What a nanobody has to solve on an archaeal RNA-binding protein

Let me start with the chemistry of the site. It has a greasy strip made of isoleucine, leucine, proline and alanine side chains, and that strip is hemmed in by charge: lysines and arginines on several sides, with a few acidic residues among them. A binder has to cover the grease, and also find partners for the charges it buries or approaches. The target is an RNA-binding protein from Candidatus Bathyarchaeota archaeon, and the sequence here may be just one domain of it. The binder is a nanobody, which mostly meets its target through three loops, CDR1, CDR2 and CDR3. Everything I say about structure and binding was calculated by computer; none of it was measured at the bench.

Target sequence: MRKTDRKSRGDLPTVRIGKRGITPSLIKEILKNLKKTGIVKVRILKTGFKDHTAEEIAMNIAEATDSNVTKMIGHTFTLRKAKR
Starting nanobody: QVQLQESGGGLVQAGGSLRLSCAASGRTGGILRMGWYRQAPGKERELVATINIVGETRYADSVRGRFTIARDNAKNTVYLQMNSLNPEDTAVYYCNAWPIAGPGILIESYWGQGTQVTVSS

Here is the predicted structure of the unmutated complex.
Amino acid sequence: MRKTDRKSRGDLPTVRIGKRGITPSLIKEILKNLKKTGIVKVRILKTGFKDHTAEEIAMNIAEATDSNVTKMIGHTFTLRKAKR
Amino acid sequence: QVQLQESGGGLVQAGGSLRLSCAASGRTGGILRMGWYRQAPGKERELVATINIVGETRYADSVRGRFTIARDNAKNTVYLQMNSLNPEDTAVYYCNAWPIAGPGILIESYWGQGTQVTVSS
């Protein structure tokens, strides 16, 4: 299937990781967006790192949600639903 | 904290069927994703099928249409129905689970000890 998404990247749903870190509600919100649109942007707020790098957090969430990190810029990463 | 117990493996003729089960105990308030992986001698472990907490499934191309993954949330159990088995399906099958809840900073997954499936020609 061709991936010519009609929406601009600025319209992507964005989920934020704050001082509570990686929580069940955060993961459920990520899964909801992945189910709905296949893609979700995640922003790590300063308080959300908790001694981990943005890459560590992104890879951990991607593996747990069966998704792929397709973009990483600063404190923001994009997850795309796994194709298979 | 979470323990996985596989069952249902064994020896079966080509064309036959098996149903694998994996029961999770130790509980953490739910399991985000469960799945089956397999490893044949001399090969890397590969995904067979996975199912997440909202019921979405994914299958390896080699098993699509022949295998079905399902979960029973009340029993914290996942099943793999394996139909039309062929000798290339021979492997140790491992259950994997990602719990939702945890006090840790990063989410951890858990593996079962594996169950042997052998398909004779």
């Amino acid at each position: 299937m061709r991936k010519t998404d009609r929406k601009s990247r600025g319209d992507l749903p964005t989920v934020r990781i704050g001082k509570r870190g990686i929580t069940p509600s955060l993961i459920k919100e990520i899964l909801k967006n992945l189910k709905k649109t296949g893609i979700v942007k995640v922003r790590i707020l300063k308080t959300g790192f908790k001694d981990h790098t943005a890459e560590e957090i992104a890879m951990n969430i991607a593996e747990a949600t069966d998704s792929n990190v397709t973009k990483m810029i600063g404190h923001t990463f994009t997850l795309r639903k796994a194709k298979r | 904290q979470v323990q996985l117990q596989e069952s249902g493996g064994g020896l079966v003729q080509a064309g036959g069927s098996l149903r694998l089960s994996c029961a999770a105990s130790g509980r953490t308030g739910g399991i985000l994703r469960m799945g089956w992986y397999r490893q044949a001698p001399g090969k890397e472990r590969e995904l067979v099928a996975t199912i997440n907490i909202v019921g979405e499934t994914r299958y390896a191309d080699s098993v699509r249409g022949r295998f079905t993954i399902a979960r029973d949330n009340a029993k914290n159990t996942v099943y793999l129905q394996m139909n039309s088995l062929n000798p290339e399906d021979t492997a140790v099958y491992y259950c994997n689970a990602w719990p939702i809840a945890g006090p840790g900073i990063l989410i951890e997954s858990y593996w079962g000890q594996g169950t042997q499936v052998t398909v004779s020609s």

Residues are numbered straight along each chain, so these are not the usual antibody numbers. In the starting model, the binder's CDR3 supplies most of the grease: Ile107 rests against target Ile22, Ile27 and Ala64, Leu106 against His52, Ile57 and Asn60, and Trp98 against Glu63 and Ala64. CDR1 and CDR2 bring charge. Arg33 hydrogen-bonds to the backbone of target Glu63, Glu56 pairs with Lys81, and Arg58 pairs with Asp66. This is our first baseline.

Model output for Glu56Ala, Arg58Lys and Ile107Tyr together: severely impaired binding to the target. The baseline stays. In it, Glu56 and Arg58 in CDR2 form salt bridges with target Lys81 and Asp66, while Ile107 in CDR3 sits on the greasy strip. The model finds no reliable placement for the mutant, so its new contacts can't be read. Losing the negative charge at 56 and putting a bulky ring at 107 may both cost something, but the three substitutions aren't separated.

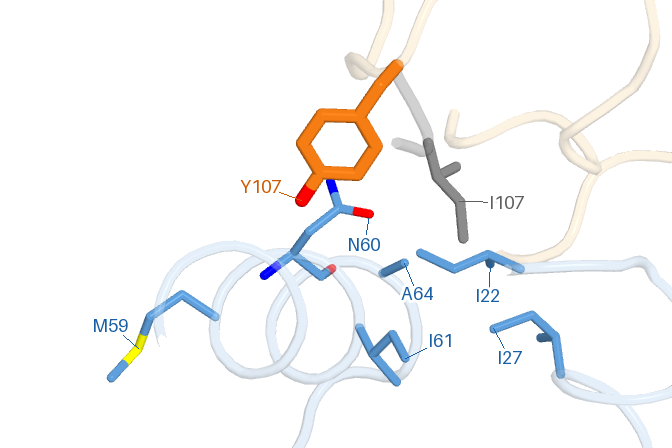
Binder Ile107Tyr laid onto the earlier design's pose, with the old side chain gray, the new one orange and target residues including Ile22, Ile27, Asn60 and Ala64 blue. Throughout, dashed lines are the polar contacts of just the one model drawn; some don't hold up in repeat predictions, and the text doesn't count them.

Let's talk about Trp98Tyr, Leu106Asn and Ile107Gln, all in CDR3. Together they are predicted to hurt binding to the target badly, and we keep the baseline. The old side chains cover Ala64, Ile57, Ile22 and Ile27 on the target. Asparagine and glutamine are polar, so a plausible reading is that they suit this greasy ground poorly. Again there is no trustworthy pose, and no way to share out the blame.

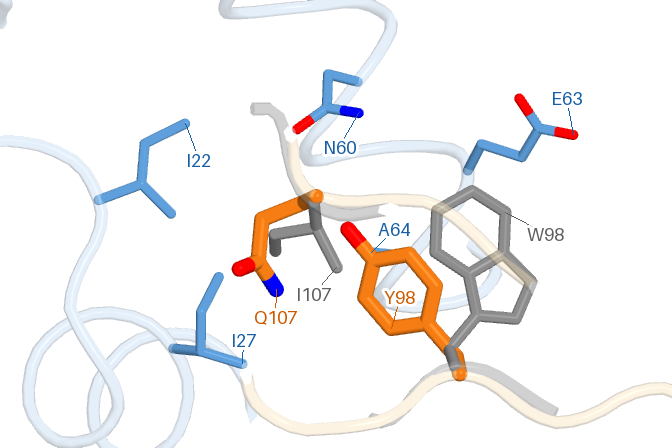
Binder Trp98Tyr and Ile107Gln laid onto the earlier design's pose, near target Ile22, Ile27, Asn60, Glu63 and Ala64.

The binder is changed by Glu56Tyr, Arg58Tyr and Tyr59Ala, three neighbors in CDR2. What follows for binding is, by prediction, a large impairment, and the mutant is dropped. In the baseline, Glu56 pairs with target Lys81 and Arg58 with Asp66, while Tyr59 only grazes Arg84. Tyrosine carries no charge to replace either salt bridge, which is probably part of the trouble. The modelled pose is too uncertain to say more.

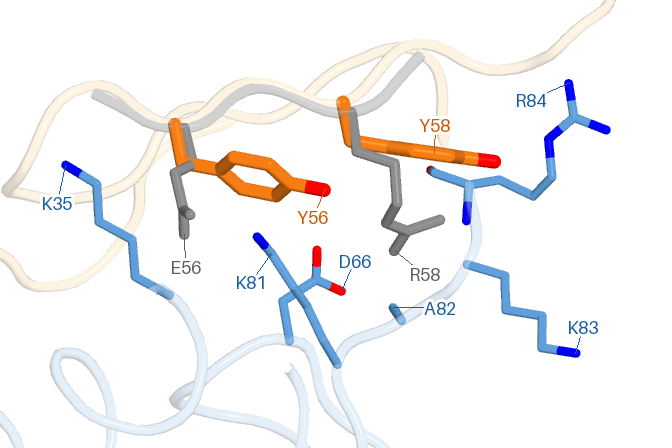
Binder Glu56Tyr and Arg58Tyr laid onto the earlier design's pose, around target Lys35, Asp66, Lys81 and Arg84.

Model output for Tyr59Phe with Ile107Ser: impaired binding to the target, so the baseline holds. Tyr59 has little contact to lose. Ile107 has more, since its side chain lies against target Ile22, Ile27 and Ala64. Serine is small and polar, and likely leaves that grease poorly covered. That is an inference, because the mutant has no dependable pose and the two substitutions came as a pair.

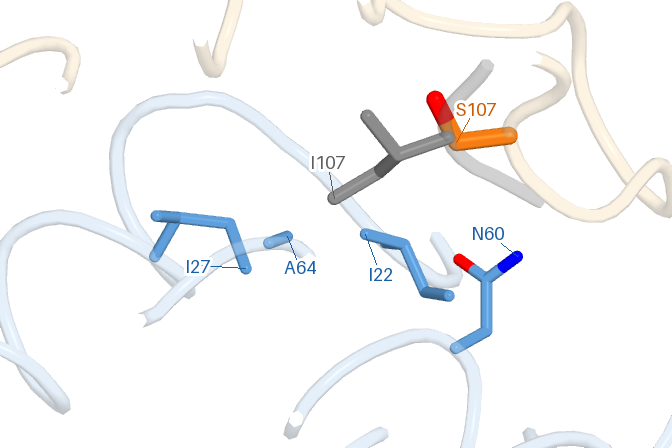
Binder Ile107Ser beside target Ile22, Ile27, Asn60 and Ala64.

Let's talk about Arg33Leu, Asn52Ser and Arg58Ala. This mutant is predicted to hurt binding to the target severely, and it goes no further. Arg33 in CDR1 reaches the backbone of target Glu63 and touches Asp66; Arg58 in CDR2 forms a salt bridge with Asp66. Asn52 makes only slight contact with Leu31. Two positive charges vanish next to acidic residues, which could well explain the loss, though the model offers no firm pose to confirm it.

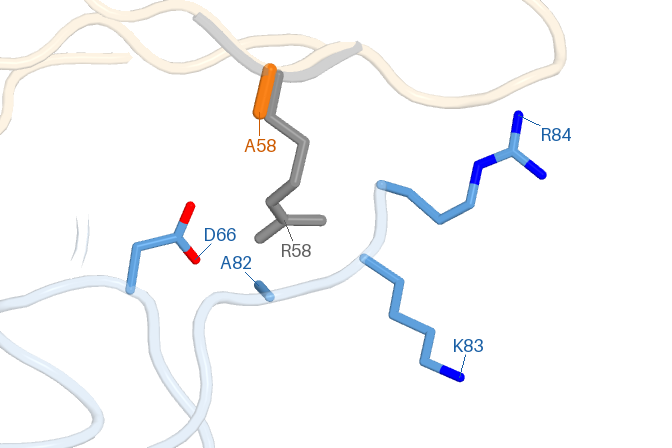
Binder Arg58Ala laid onto the earlier design's pose, near target Asp66, Ala82, Lys83 and Arg84.

The binder is changed by Ile100Ala and Ile107Pro, both in CDR3. What follows for binding is a large predicted enhancement, and this mutant becomes the baseline. Ala100 still rests on target Pro24. Pro107 touches Ile22 and Asn60, and the binder's backbone there keeps its hydrogen bond to Asn60. Elsewhere, Leu32 and Ile53 now reach Pro24, and Arg33 pairs with Glu63. Glu56 loses its contacts with Lys35 and Lys81, so that salt bridge seems dispensable in the model. Proline is compact and nonpolar, which may suit the strip, but we can't say which of the two substitutions matters more.

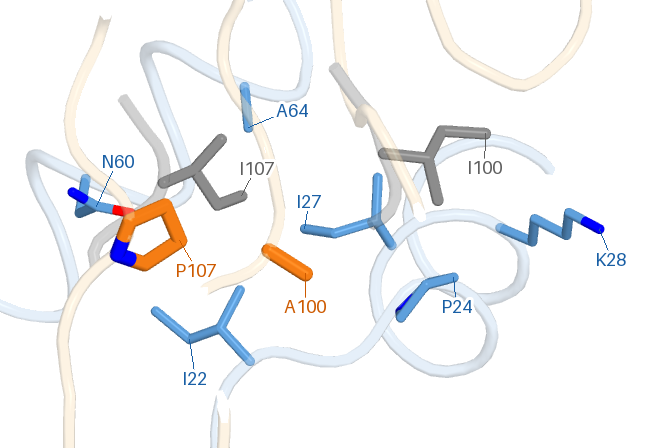
Binder Ile100Ala and Ile107Pro, with target Ile22, Pro24, Ile27 and Asn60 among the residues drawn.

Model output for Arg33Lys, a single substitution in CDR1: improved binding to the target. We carry it forward as the new baseline. Arg33 was already paired with target Glu63 and Asp66. Lys33 keeps both salt bridges and adds a hydrogen bond to the backbone of Glu63, while the binder's Arg58 now also lies against Asp66. The positive charge is preserved, and the extra hydrogen bond may account for the gain.

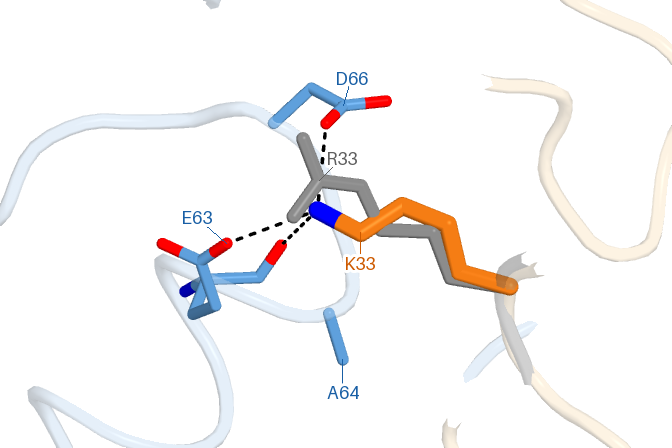
Binder Arg33Lys beside target Glu63, Ala64 and Asp66.

Let's talk about Lys33Leu, again on its own. It is predicted to hurt binding to the target, and the baseline keeps its lysine. Leu33 only brushes Glu63. Both salt bridges go, along with the hydrogen bond to the Glu63 backbone. The likely reason is simple: leucine has no charge to offer two acidic residues. Two contacts elsewhere disappear as well, Arg58 against Asp66 and a hydrogen bond from the binder's Gly104 backbone to His52.

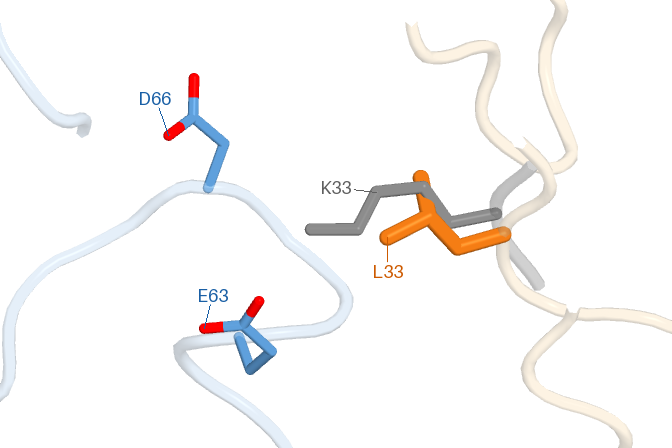
Binder Lys33Leu beside target Glu63 and Asp66.

The binder is changed by Lys33Tyr. What follows for binding is a large predicted impairment, so lysine stays in the baseline. Tyr33 isn't idle: it hydrogen-bonds to target Glu63 and lies against Glu63 and Ala64. But it is neutral, and both salt bridges are gone. Loss of charge is a fair inference for the direction of the change. Why tyrosine fares worse than leucine, despite touching more of the target, the contacts don't tell us.

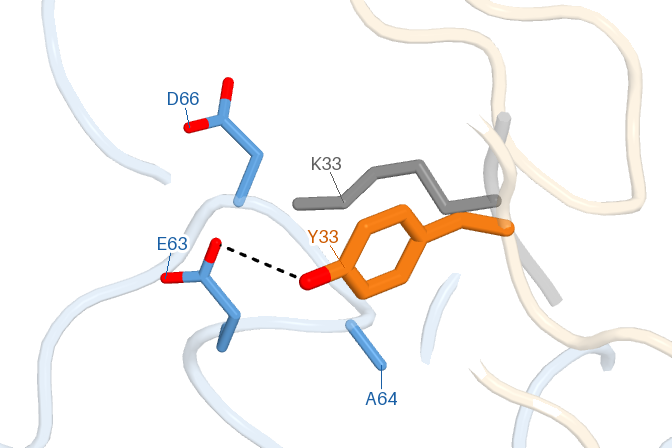
Binder Lys33Tyr beside target Glu63, Ala64 and Asp66.

Model output for Ile105Ser and Leu106Tyr, side by side in CDR3: impaired binding to the target. The baseline is unchanged. Residue 105 barely meets His52 before or after. Leu106 covers His52, Glu56, Ile57 and Asn60, and Tyr106 keeps all of these but Glu56. Tyrosine is larger and more polar than leucine, so it may sit less comfortably there, but the contact change is small and the pair isn't split.

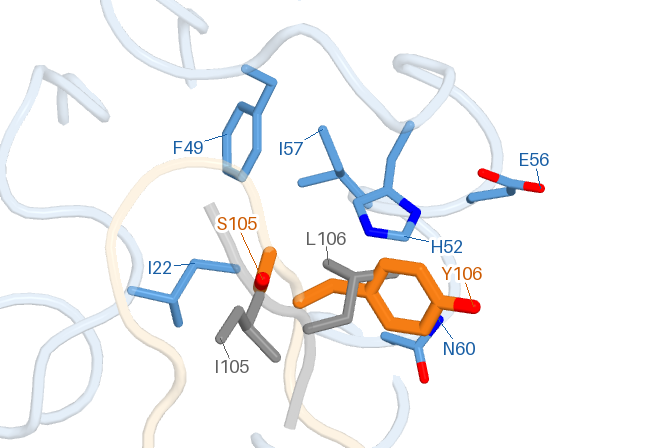
Binder Ile105Ser and Leu106Tyr, with target His52, Glu56, Ile57 and Asn60 among the residues drawn.

Let's talk about Gly30Leu, Leu32Tyr and Gly104Leu, two in CDR1 and one in CDR3. The mutant is predicted to hurt binding to the target badly, and we set it aside. In the baseline, Leu32 lies on target Pro24 and Ile27, Gly30 just grazes Pro24, and the backbone of Gly104 hydrogen-bonds to His52. Replacing two glycines with leucines adds a lot of bulk, which might be hard to accommodate. With no settled pose, that remains a guess.

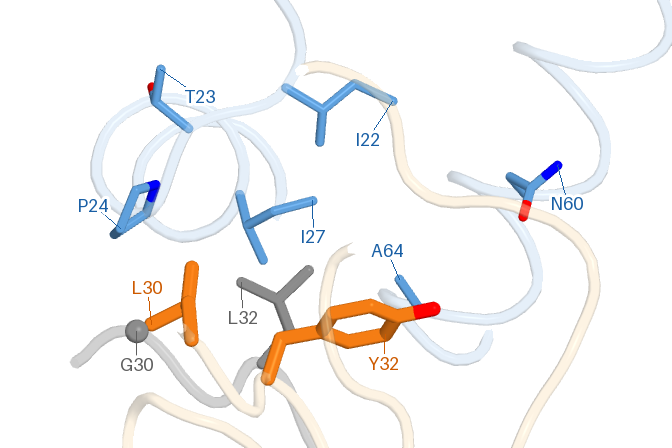
Binder Gly30Leu and Leu32Tyr, near target Ile22, Thr23, Pro24 and Ile27.

The binder is changed by Val54Leu, Thr57Lys and Pro103Ala. What follows for binding is, by prediction, no net effect, and the baseline remains. Leu54 in CDR2 keeps Val54's contacts with target Lys28 and Leu31 and adds Lys32. Ala103 in CDR3 now rests on Arg20, and Trp98 picks up Ala64. Lys57 finds no steady partner. Valine and leucine are both greasy and similar in size, so the near tie is unsurprising there, though the added contacts bring no visible benefit.

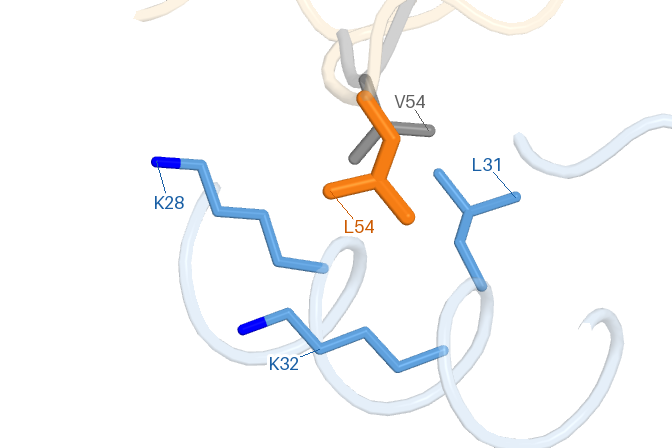
Binder Val54Leu beside target Lys28, Leu31 and Lys32.

Model output for Val54Trp with Trp98His: severely impaired binding to the target. The baseline stands. On paper, the mutant looks busy. Trp54 reaches Pro24 and Ile27 as well as Lys28 and Leu31, and His98 hydrogen-bonds to Asn60 while touching Glu63 and Ala64. The only listed loss is Ile53 against Lys28. So the contacts don't explain the result, and we can't tell which substitution is responsible.

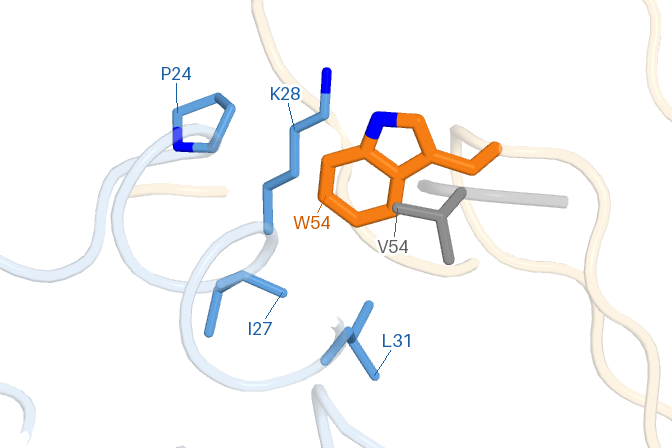
Binder Val54Trp beside target Pro24, Ile27, Lys28 and Leu31.

Let's talk about Lys33His, Val54Tyr and Gly104Gln, one from each CDR. Together they are predicted to hurt binding to the target severely, and none is kept. Lys33 holds the salt bridges to target Glu63 and Asp66, and histidine is a less dependable positive charge than lysine. That probably contributes. Val54 and Gly104 change at the same time, however, and the model can't place this mutant with confidence.

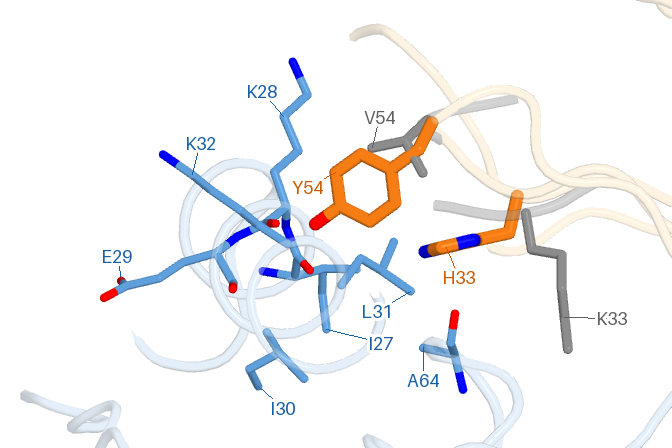
Binder Lys33His and Val54Tyr laid onto the earlier design's pose, with target Ile27, Lys28, Leu31 and Ala64 among the residues drawn.

The binder is changed by Pro103Val, alone in CDR3. What follows for binding is no net effect, as far as the model can tell, and the baseline keeps proline. Both side chains only skim target Lys19 and Arg20, so there is little to win or lose. The hydrogen bond from Gly104's backbone to His52 does vanish, apparently without much cost.

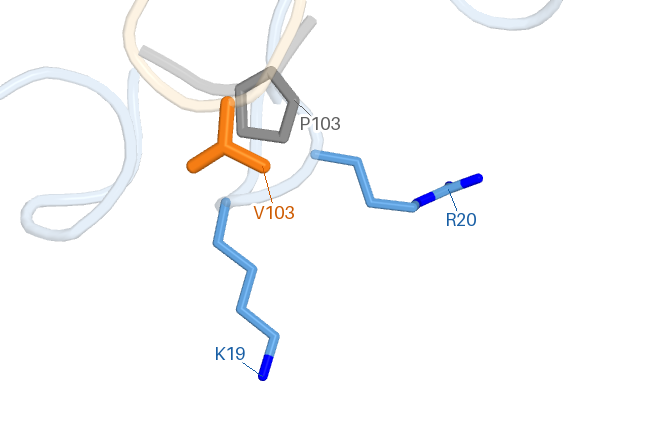
Binder Pro103Val beside target Lys19 and Arg20.

Model output for Leu32Phe and Lys33Tyr, neighbors in CDR1: severely impaired binding to the target. The baseline survives again. Leu32 covers Pro24 and Ile27, and Lys33 pairs with Glu63 and Asp66. We have already seen Lys33Tyr alone predicted to do serious damage, so it could account for this outcome by itself. What phenylalanine adds or subtracts stays open, since no clear pose emerges.

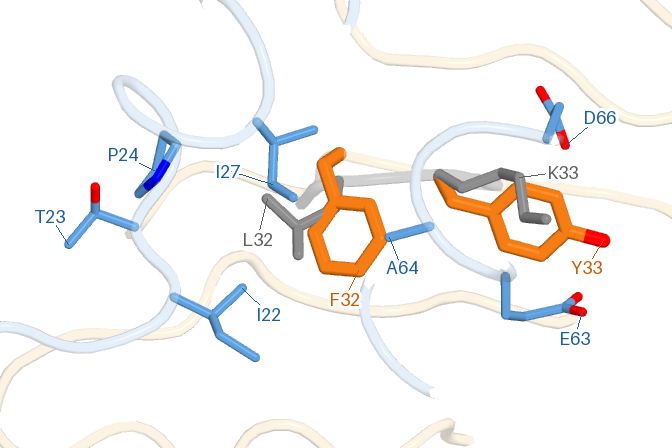
Binder Leu32Phe and Lys33Tyr laid onto the earlier design's pose, with target Pro24, Ile27, Glu63 and Asp66 among the residues drawn.

Let's talk about Gly29Asp, Trp98Leu and Pro99Asp, one in CDR1 and two in CDR3. The mutant is predicted to help binding to the target, and it becomes the baseline. Leu98 rests on Ala64, where Trp98 had touched Glu63. Asp29 barely meets Pro24, and Asp99 has no steady contact. Ala100 lets go of Pro24, and Gly104's backbone loses its hydrogen bond to His52. A compact greasy leucine against alanine makes sense, but the contacts don't really explain the gain, and no single substitution can claim it.

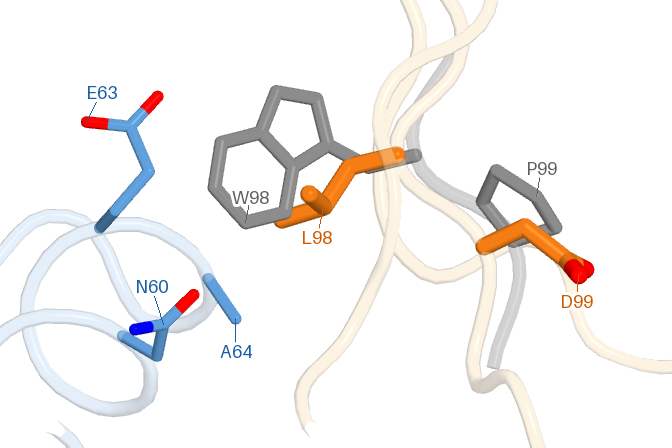
Binder Trp98Leu and Pro99Asp, near target Asn60, Glu63 and Ala64.

That mutant is the best of the series, and it is predicted to bind far better than the starting nanobody. It carries Gly29Asp, Arg33Lys, Trp98Leu, Pro99Asp, Ile100Ala and Ile107Pro.

Final nanobody: QVQLQESGGGLVQAGGSLRLSCAASGRTDGILKMGWYRQAPGKERELVATINIVGETRYADSVRGRFTIARDNAKNTVYLQMNSLNPEDTAVYYCNALDAAGPGILPESYWGQGTQVTVSS

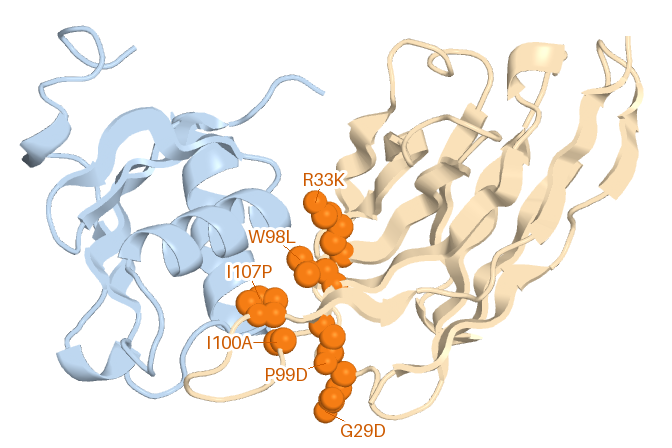
The whole final complex, with the target pale blue, the binder pale orange and the side chains that differ from the start shown as orange spheres.

So what does this target want from a binder? The predictions favor a positive charge at binder position 33, facing target Glu63 and Asp66. This is our cleanest lesson: lysine beats arginine, and leucine and tyrosine each lose when tested alone. Arg58 also serves Asp66, and every mutant that replaces it does much worse, though always with other changes alongside.

Around that charge, the predictions favor compact, greasy side chains. Leu32 covers Pro24 and Ile27, Leu106 covers Ile57 and its neighbors, and Pro107 meets Ile22 and Asn60. Polar or aromatic replacements at these three positions appear only in losing mutants, but never alone, so treat that as a caution and not a rule. Position 98 takes leucine in the best design, with the same doubt about credit. At position 54, valine and leucine look interchangeable, while tryptophan and tyrosine turn up only in mutants that fail by prediction.

Some places ask for little. Position 103 tolerates change, and the Glu56 salt bridge and the Gly104 hydrogen bond can both disappear from designs that hold their own or improve. The things to avoid, then, are dropping the charge at 33, putting polar groups on the greasy strip, and assuming that a mutant with more contacts must be a better binder.